The target is a Filamentation induced by cAMP protein Fic-like C-terminal domain-containing protein from Eubacteriales.

Target sequence: MRLRFKRLVTCSWKSVFHWLPVETLIHERQNEYYEVLAVADKAADSTAFIEFMLRVIRDALRELIQTEQVREQVTEQVQRLMMALGSETLSAKELLERLRLKHRPTLSNNYLRPALELGLIEMTVPDKPNSSRQKYRAIKNIT

Starting nanobody binder, numbered sequentially: DVQLQASGGGSVQAGGSLRLSCVASQNINKINNMGWYRQVPGSQRERVALILILIGNYAGSVEGRFTISRDNAKNSIYLQMNNLKPEDSAVYYCRAYVGRDYWGQGTQVTVSS

Co-folded model of the target and the binder:
């Protein structure tokens, strides 16, 4: 039963495992993995191990879907914006110049709004979107 | 249009805890950019915490003390605020970005020393 947990879970996912970051997620939860495995072995009861593995699969699926959703929505324009912005805080005028764009609506519709939608950038004056002092900066990811 | 309803503010002594709630009028499953902002009168509205589907992002001044979470079944996000300081006193606003900004009404948090 205990070794069959691993086999059951692994066999069910053989075609899907190439797509899931299960090994990475187990590595991040390495202590819990060994604890639930040890408990299952000692008690001859697989419940804790099955629940742990189902949580890992759920989280791996969520990360995969989220990554693909973000990657598919990151256009070439948004990539150029992120490169032009770097770690700086820039106005729309400065971004127009760096991106070599002539039209403010092009910057807004194809660059700024998509990046804001994805949470990749933020406004410095978010409650006044049309402020003349408005600037934009990348959101630093913190785990 | 997305309507956001923030609640859970109040008065608390320094070191105390509060939990803010924000309920959206529609399904939030596909809203990538939601979060909490705060504002002291006379100052700019500032980011406190973002939730980008599954990943939290925090302002440095609240990191380790505040936790943002999402409950898609309840169309809600939350901000758990622990070890509150007088500097955390502000009106807290829930925000969602879906083509444009949508803001809640705000909820007052007051931390007395």
């Amino acid at each position: 039963m205990r070794l069959r947990f691993k086999r059951l879970v692994t066999c069910s996912w053989k075609s899907v495992f190439h797509w899931l970051p299960v090994e990475t997620l187990i590595h991040e939860r390495q202590n819990e993995y060994y604890e639930v495995l040890a408990v299952a072995d000692k008690a001859a009861d697989s419940t804790a191990f099955i629940e742990f593995m189902l949580r890992v699969i759920r989280d791996a699926l969520r990360e995969l879907i989220q990554t693909e959703q973000v990657r598919e929505q990151v256009t070439e324009q948004v990539q150029r914006l992120m490169m032009a912005l770097g770690s700086e805080t820039l106005s729309a005028k400065e971004l127009l110049e760096r991106l070599r764009l002539k039209h403010r609506p092009t910057l807004s519709n194809n660059y700024l709004r998509p990046a804001l939608e994805l949470g990749l950038i933020e406004m410095t004056v978010p409650d006044k979107p049309n402020s003349s002092r408005q600037k934009y900066r990348a959101i630093k990811n913190i785990t | 249009d997305v309507q956001l309803q923030a609640s859970g503010g109040g008065s608390v002594q320094a070191g105390g805890s509060l939990r803010l709630s924000c309920v959206a009028s529609q399904n939030i499953n596909k809203i990538n950019n939601m979060g909490w902002y705060r504002q002291v009168p006379g100052s700019q509205r500032e980011r406190v915490a973002l939730i980008l589907i599954l990943i939290g992002n925090y302002a440095g001044s609240v990191e380790g003390r505040f936790t943002i979470s999402r409950d898609n079944a309840k169309n809600s996000i939350y901000l758990q605020m622990n070890n509150l300081k007088p500097e955390d006193s502000a009106v807290y606003y829930c925000r969602a970005y879906v083509g444009r900004d949508y803001w809640g009404q705000g909820t007052q948090v007051t931390v007395s020393s």

All structures and binding outcomes here are computed predictions, not measurements.

## Trial 1

Does the p.Asn33Ser + p.Tyr97Ala variant bind better or worse than the reference, the best design so far?

Prediction: Much worse. In the starting binder, Asn33 in CDR1 hydrogen-bonds to the target's Leu116 backbone, and Tyr97 in CDR3 rests against target Leu116 and Glu117. The variant has no reliable pose, perhaps because shortening both side chains weakens two neighbouring anchors.

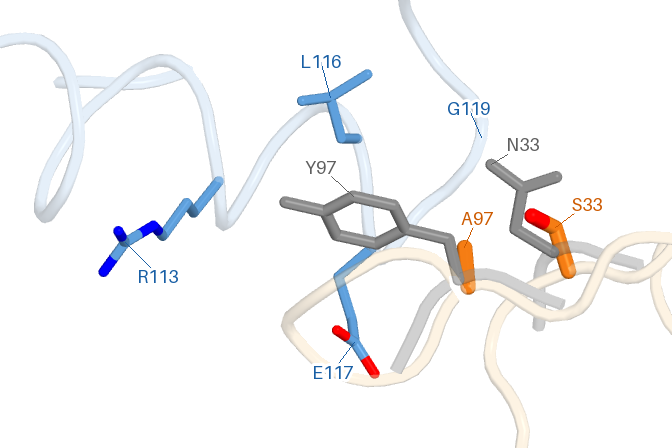
Mutations p.Asn33Ser + p.Tyr97Ala overlaid on the reference pose near target Leu116 and Glu117, with old side chains gray, new ones orange and target residues blue. Each close-up shows one of several predicted models, with close polar atoms joined by dashes; only those that persist from model to model count as bonds in the text.

## Trial 2

Is the binder improved by p.Asn32Leu + p.Tyr58Glu?

Prediction: It appears not; binding worsens sharply. Binder Asn32 only grazes target Gln73, Glu117 and Leu118, and Tyr58 in CDR2 brushes target Ile142. Such light contacts do not explain why the variant cannot be placed reliably.

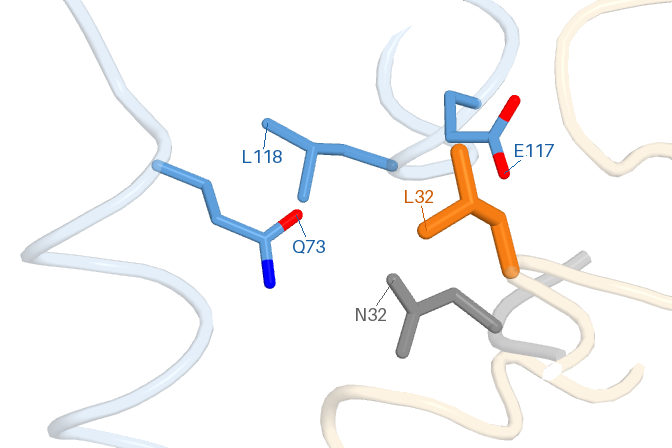
Mutation p.Asn32Leu overlaid on the reference pose near target Gln73, Glu117 and Leu118.

## Trial 3

Would p.Asn33Gly + p.Leu52Ser make binding weaker or stronger?

Prediction: Much weaker, most likely. Glycine has no side chain to make binder Asn33's hydrogen bond, while serine replaces a CDR2 leucine that skims target Leu118 and Gly119. No dependable pose emerges, and either mutation could be responsible.

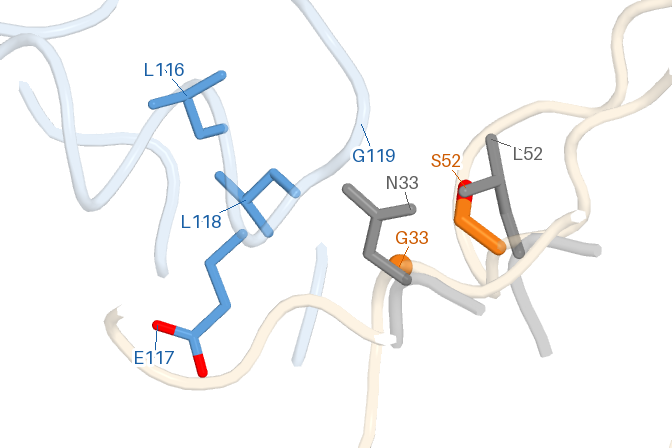
Mutations p.Asn33Gly + p.Leu52Ser beside target Leu116 to Gly119.

## Trial 4

Is binding better after p.Tyr97Ile + p.Asp101Val, or not?

Prediction: No, it is worse. In the binder's CDR3, Asp101 hardly reaches target Met123 and Pro126, whereas Tyr97 lies against target Leu116 and Glu117. Isoleucine may be a poor substitute for that broad ring, though the variant's pose is too uncertain to tell.

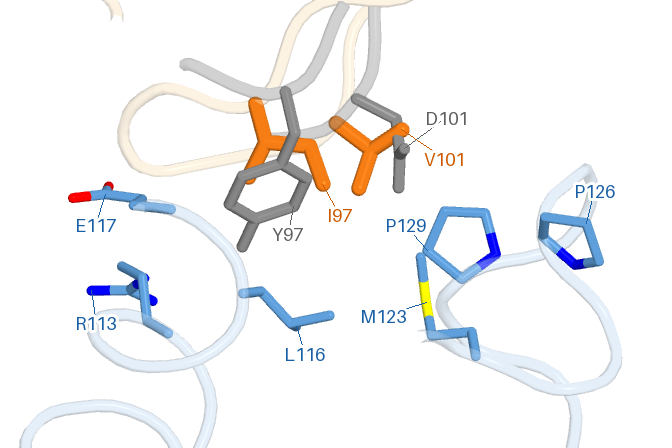
Mutations p.Tyr97Ile + p.Asp101Val near target Leu116, Glu117, Met123 and Pro126.

## Trial 5

Relative to the reference, is the p.Leu52Met + p.Asn57Asp variant a tighter or looser binder?

Prediction: Far looser. Binder Asn57 in CDR2 hydrogen-bonds to the target's Lys140 backbone, and aspartate lacks its donor group. Methionine replaces a leucine with little contact. Without a trustworthy pose, the cause stays open.

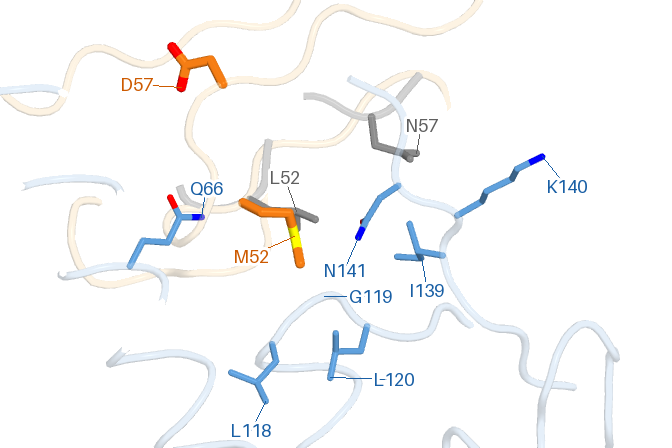
Mutations p.Leu52Met + p.Asn57Asp overlaid on the reference pose near target Gly119 and Lys140.

## Trial 6

Does the p.Lys30Ser + p.Leu52Asn variant bind better or worse than the reference?

Prediction: Much better. Where leucine made only glancing contact, binder Asn52 sits against target Gly119 and hydrogen-bonds to its backbone. Binder Ile53 leaves target Gln66 for Leu118 and Leu120, forming a backbone-to-backbone hydrogen bond with Leu118.

Binder position 30 has no steady contact before or after, so an amide meeting exposed target backbone is the likelier explanation, though it is not tested alone. This variant becomes the reference.

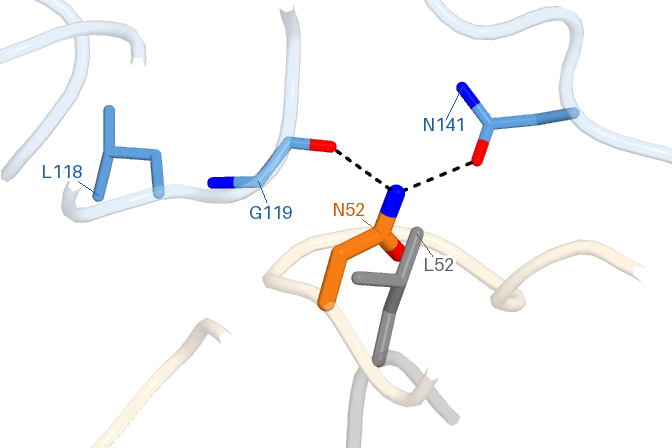
Mutation p.Leu52Asn beside target Leu118, Gly119 and Asn141.

## Trial 7

Is the binder improved by p.Asn33Ser + p.Ile55Pro?

Prediction: It appears not; binding drops steeply. Binder Ser33 loses asparagine's hydrogen bond to target Leu116, probably because it is too short. In CDR2, Ile55 lies along target Asn141, Ile142 and Thr143, but proline meets target Gln66 instead. Two footholds are thus lost together.

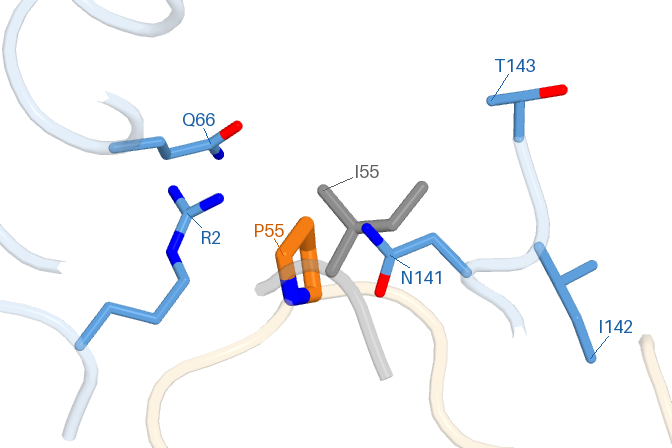
Mutation p.Ile55Pro with target Gln66 and Asn141 to Thr143.

## Trial 8

Would p.Ile55Val + p.Arg95Tyr make binding weaker or stronger?

Prediction: Probably neither; roughly equal. The pose shifts, and binder Val55 touches target Ile139 in place of residues 141 to 143. Tyr95 in CDR3 gives up arginine's faint contact with target Met123. Binder Asn52 gains a hydrogen bond to the target's Leu118 backbone as Ile53 loses its own, so gains and losses may cancel. The reference stays.

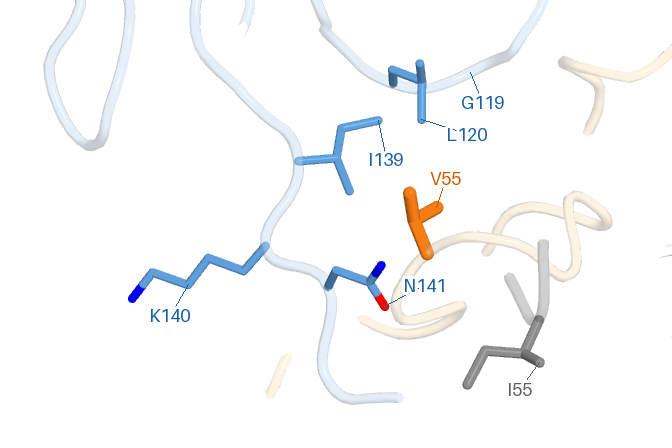
Mutation p.Ile55Val, with the old binder overlaid on the new pose, near target Ile139 and Asn141.

## Trial 9

Is binding better after p.Ile55Gly + p.Gly56Pro, or not?

Prediction: Better, yes. The binder trades Ile55's side-chain packing and Gly56's slight contacts for backbone hydrogen bonds from both positions to target Asn141. Glycine allows unusual backbone angles and proline restricts them, so together they may shape a turn that suits this target loop. Both mutations join the reference.

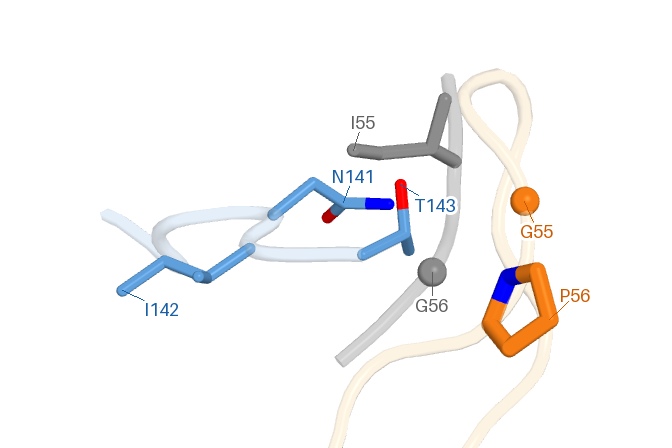
Mutations p.Ile55Gly + p.Gly56Pro beside target Asn141, Ile142 and Thr143.

## Trial 10

Is the p.Asn32Tyr + p.Arg95Tyr variant a tighter or looser binder than the reference?

Prediction: Tighter. Binder Tyr32 still leans on target Leu118 but loses the hydrogen bond that Asn32 now makes to target Gln73. Tyr95 has no steady contact, and binder Asn57 releases the target's Lys140 backbone.

The gains lie in the binder's framework: Tyr37 hydrogen-bonds to target Glu122, Arg47 packs against that glutamate, and Arg45 forms a salt bridge with target Asp127. The benefit therefore seems indirect. Both mutations are carried into the reference.

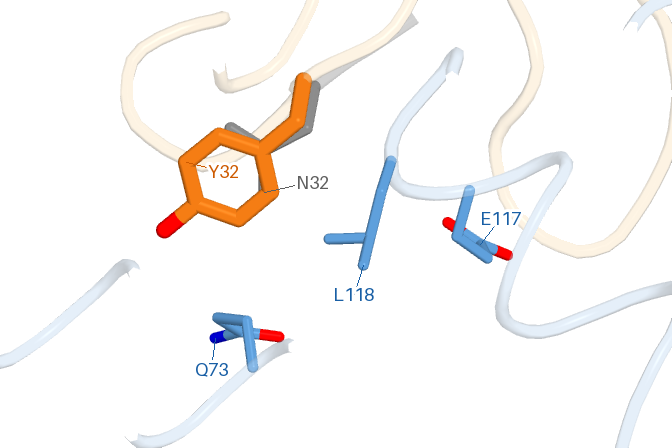
Mutation p.Asn32Tyr beside target Gln73, Glu117 and Leu118.

## Trial 11

Does the p.Asn52Leu + p.Gly55Ile variant bind better or worse than the reference?

Prediction: Far worse, with no credible pose. Leucine cannot make binder Asn52's side-chain hydrogen bonds to target Gly119 and Asn141. Isoleucine may also disturb the turn from which Gly55 bonds to that same Asn141.

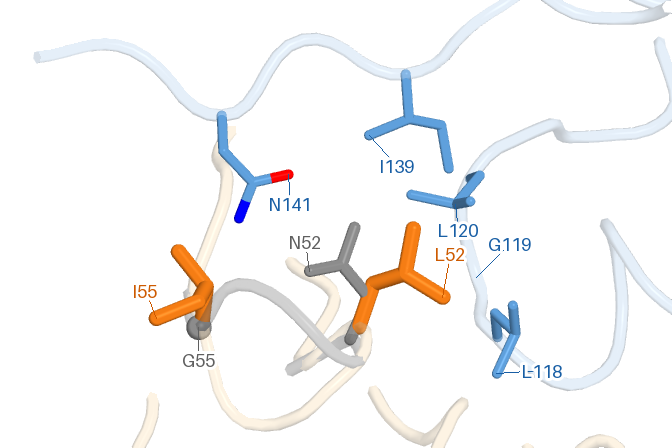
Mutations p.Asn52Leu + p.Gly55Ile overlaid on the reference pose near target Gly119 and Asn141.

## Trial 12

Is the binder improved by p.Tyr32Lys + p.Asn57Asp?

Prediction: It appears not; little changes. Binder Lys32 keeps tyrosine's contact with target Leu118 and also reaches Gln73. Binder Asp57 stays against target Ile139 but loses Asn141. Aspartate seems tolerable here, unlike in trial 5, perhaps because Asn57 no longer bonds to target Lys140. The reference stands.

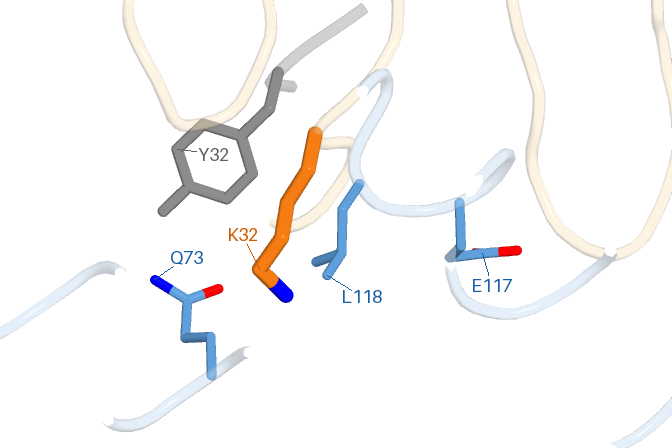
Mutation p.Tyr32Lys beside target Gln73, Glu117 and Leu118.

## Trial 13

Would p.Asn33Val + p.Asn57Phe make binding weaker or stronger?

Prediction: Most likely much weaker. Binder Val33 still touches target Gly119, but its nonpolar side chain cannot hydrogen-bond to Leu116. Phe57 meets the same target residues as asparagine, Ile139 and Asn141. The framework also loses its hydrogen bond to target Glu122 and its salt bridge to Asp127, suggesting that the disturbance spreads.

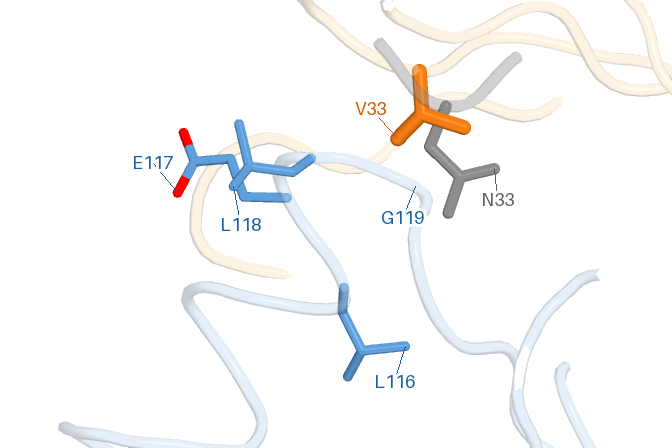
Mutation p.Asn33Val beside target Leu116 to Gly119.

## Trial 14

Is binding better after p.Asn57Arg + p.Tyr97Leu, or not?

Prediction: No, it is much worse. Both new side chains keep their predecessors' target partners, and binder Gly99 even gains a backbone hydrogen bond to target Arg113. However, binder Tyr37 and Asn52 lose their hydrogen bonds to target Glu122 and Asn141, respectively. The altered shapes may seat the binder less well.

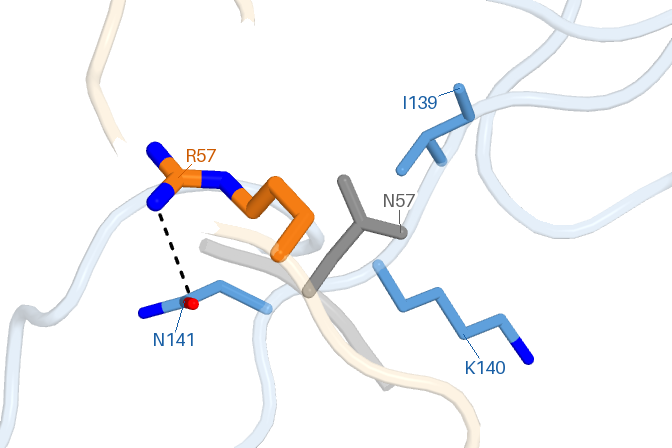
Mutation p.Asn57Arg beside target Ile139, Lys140 and Asn141.

## Trial 15

Relative to the reference, is the p.Tyr32Leu + p.Asp101Tyr variant tighter or looser?

Prediction: Neither; affinity is about the same. Binder Leu32 keeps the contact with target Leu118. Where Asp101 touches target Pro129, tyrosine lies against Met123 and Pro126 and hydrogen-bonds to the Met123 backbone. Binder Asn57 regains its bond to target Lys140, but Asn52 and Leu54 let go of target Asn141, possibly offsetting the gains. The reference is kept.

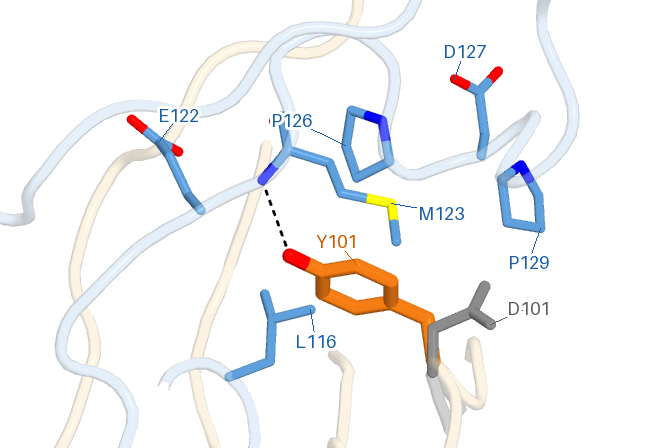
Mutation p.Asp101Tyr near target Met123, Pro126 and Pro129.

## Trial 16

Does the p.Tyr32Val + p.Asn57Trp variant bind better or worse than the reference?

Prediction: Much worse. Binder Val32 still meets target Leu118, and Trp57 adds a hydrogen bond to the target's Lys140 backbone. Yet binder Tyr37 loses its bond to target Glu122, and binder Arg47 comes near the like-charged target Arg137. Bulk at position 57 is a plausible cause, since all three large replacements accompany steep drops, though each has a partner mutation.

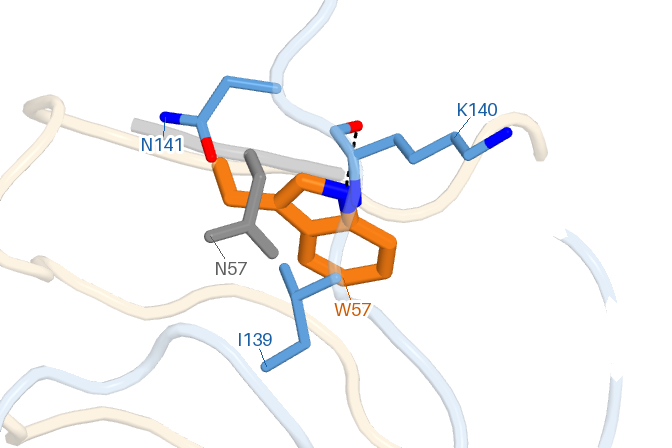
Mutation p.Asn57Trp beside target Ile139, Lys140 and Asn141.

## Trial 17

Is the binder improved by p.Ile31Thr + p.Tyr32Asn?

Prediction: It appears not; binding is essentially unchanged. Binder position 31 makes no steady contact either way, and Asn32 rests on target Leu118 as tyrosine does. Only binder Asp101's contact with target Pro129 disappears. This suggests that the ring at position 32 is dispensable. The reference remains.

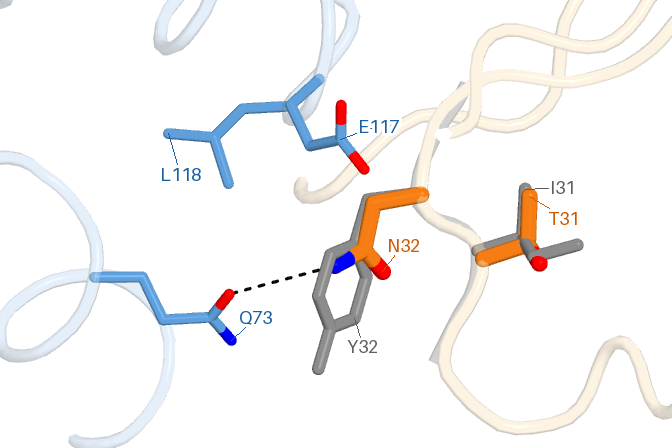
Mutations p.Ile31Thr + p.Tyr32Asn near target Gln73, Glu117 and Leu118.

## Trial 18

Would p.Asn52Thr + p.Tyr97Arg make binding weaker or stronger?

Prediction: Weaker, most likely. Binder Thr52 touches target Gly119 but makes neither of asparagine's hydrogen bonds, and Gly55 and Pro56 lose theirs to target Asn141. Binder Arg97 keeps tyrosine's packing and forms a salt bridge with target Glu117, but sits near the positive target Arg113. The new bridge apparently cannot make up for these costs.

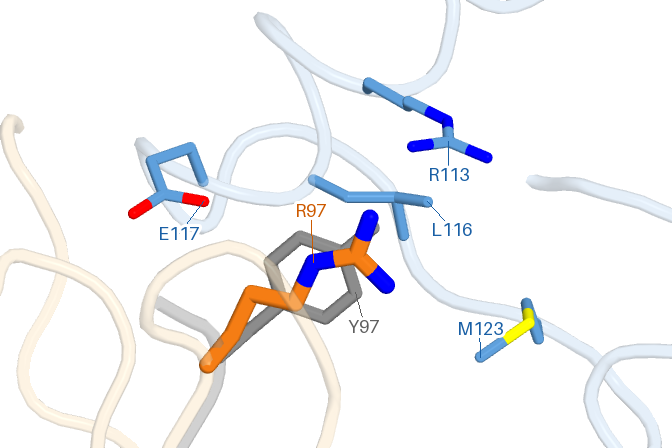
Mutation p.Tyr97Arg near target Arg113, Leu116 and Glu117.

## What the predictions favor

The best design comes from trial 10 and is predicted to bind far better than the starting nanobody, with a confidently modelled interface. It carries p.Lys30Ser + p.Asn32Tyr + p.Leu52Asn + p.Ile55Gly + p.Gly56Pro + p.Arg95Tyr.

Final sequence: DVQLQASGGGSVQAGGSLRLSCVASQNINSIYNMGWYRQVPGSQRERVALINILGPNYAGSVEGRFTISRDNAKNSIYLQMNNLKPEDSAVYYCYAYVGRDYWGQGTQVTVSS

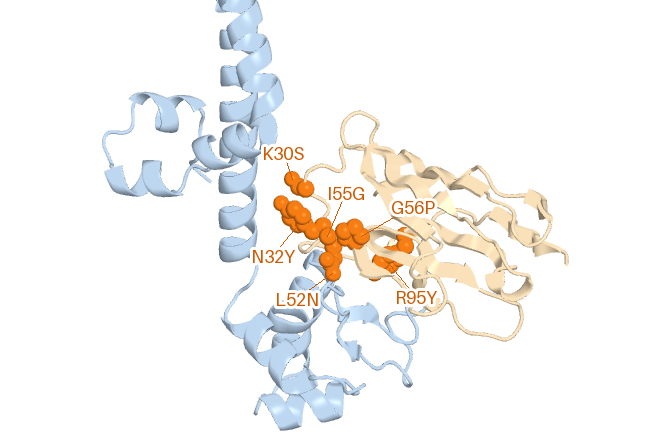
The final complex, with the target pale blue, the binder pale orange and side chains that differ from the start as orange spheres.

The predictions favor a binder that hydrogen-bonds to the backbone of target residues 116 to 119. Asparagines at binder positions 33 and 52 do this, helped by the backbone of Ile53, whose hydrophobic side chain meets target Val70, Leu118 and Leu120. Binder Tyr97 covers target Leu116 and Glu117, while the Gly55–Pro56 turn and Asn52 hold target Asn141.

The binder's framework carries the rest. Tyr37 and Arg47 pair with target Glu122, Arg45 pairs with target Asp127, and Trp103 lies against target Pro126 and Asp127. Binder position 32 accepts varied side chains against target Leu118, and position 57 seems to need a small polar one.

Because mutations always come in pairs, the cautions are inferences. The predictions favor avoiding replacements for binder Asn33, Asn52 and Tyr97, large side chains at position 57, and new contacts gained at the cost of the hydrogen bonds to target Glu122 and Asn141.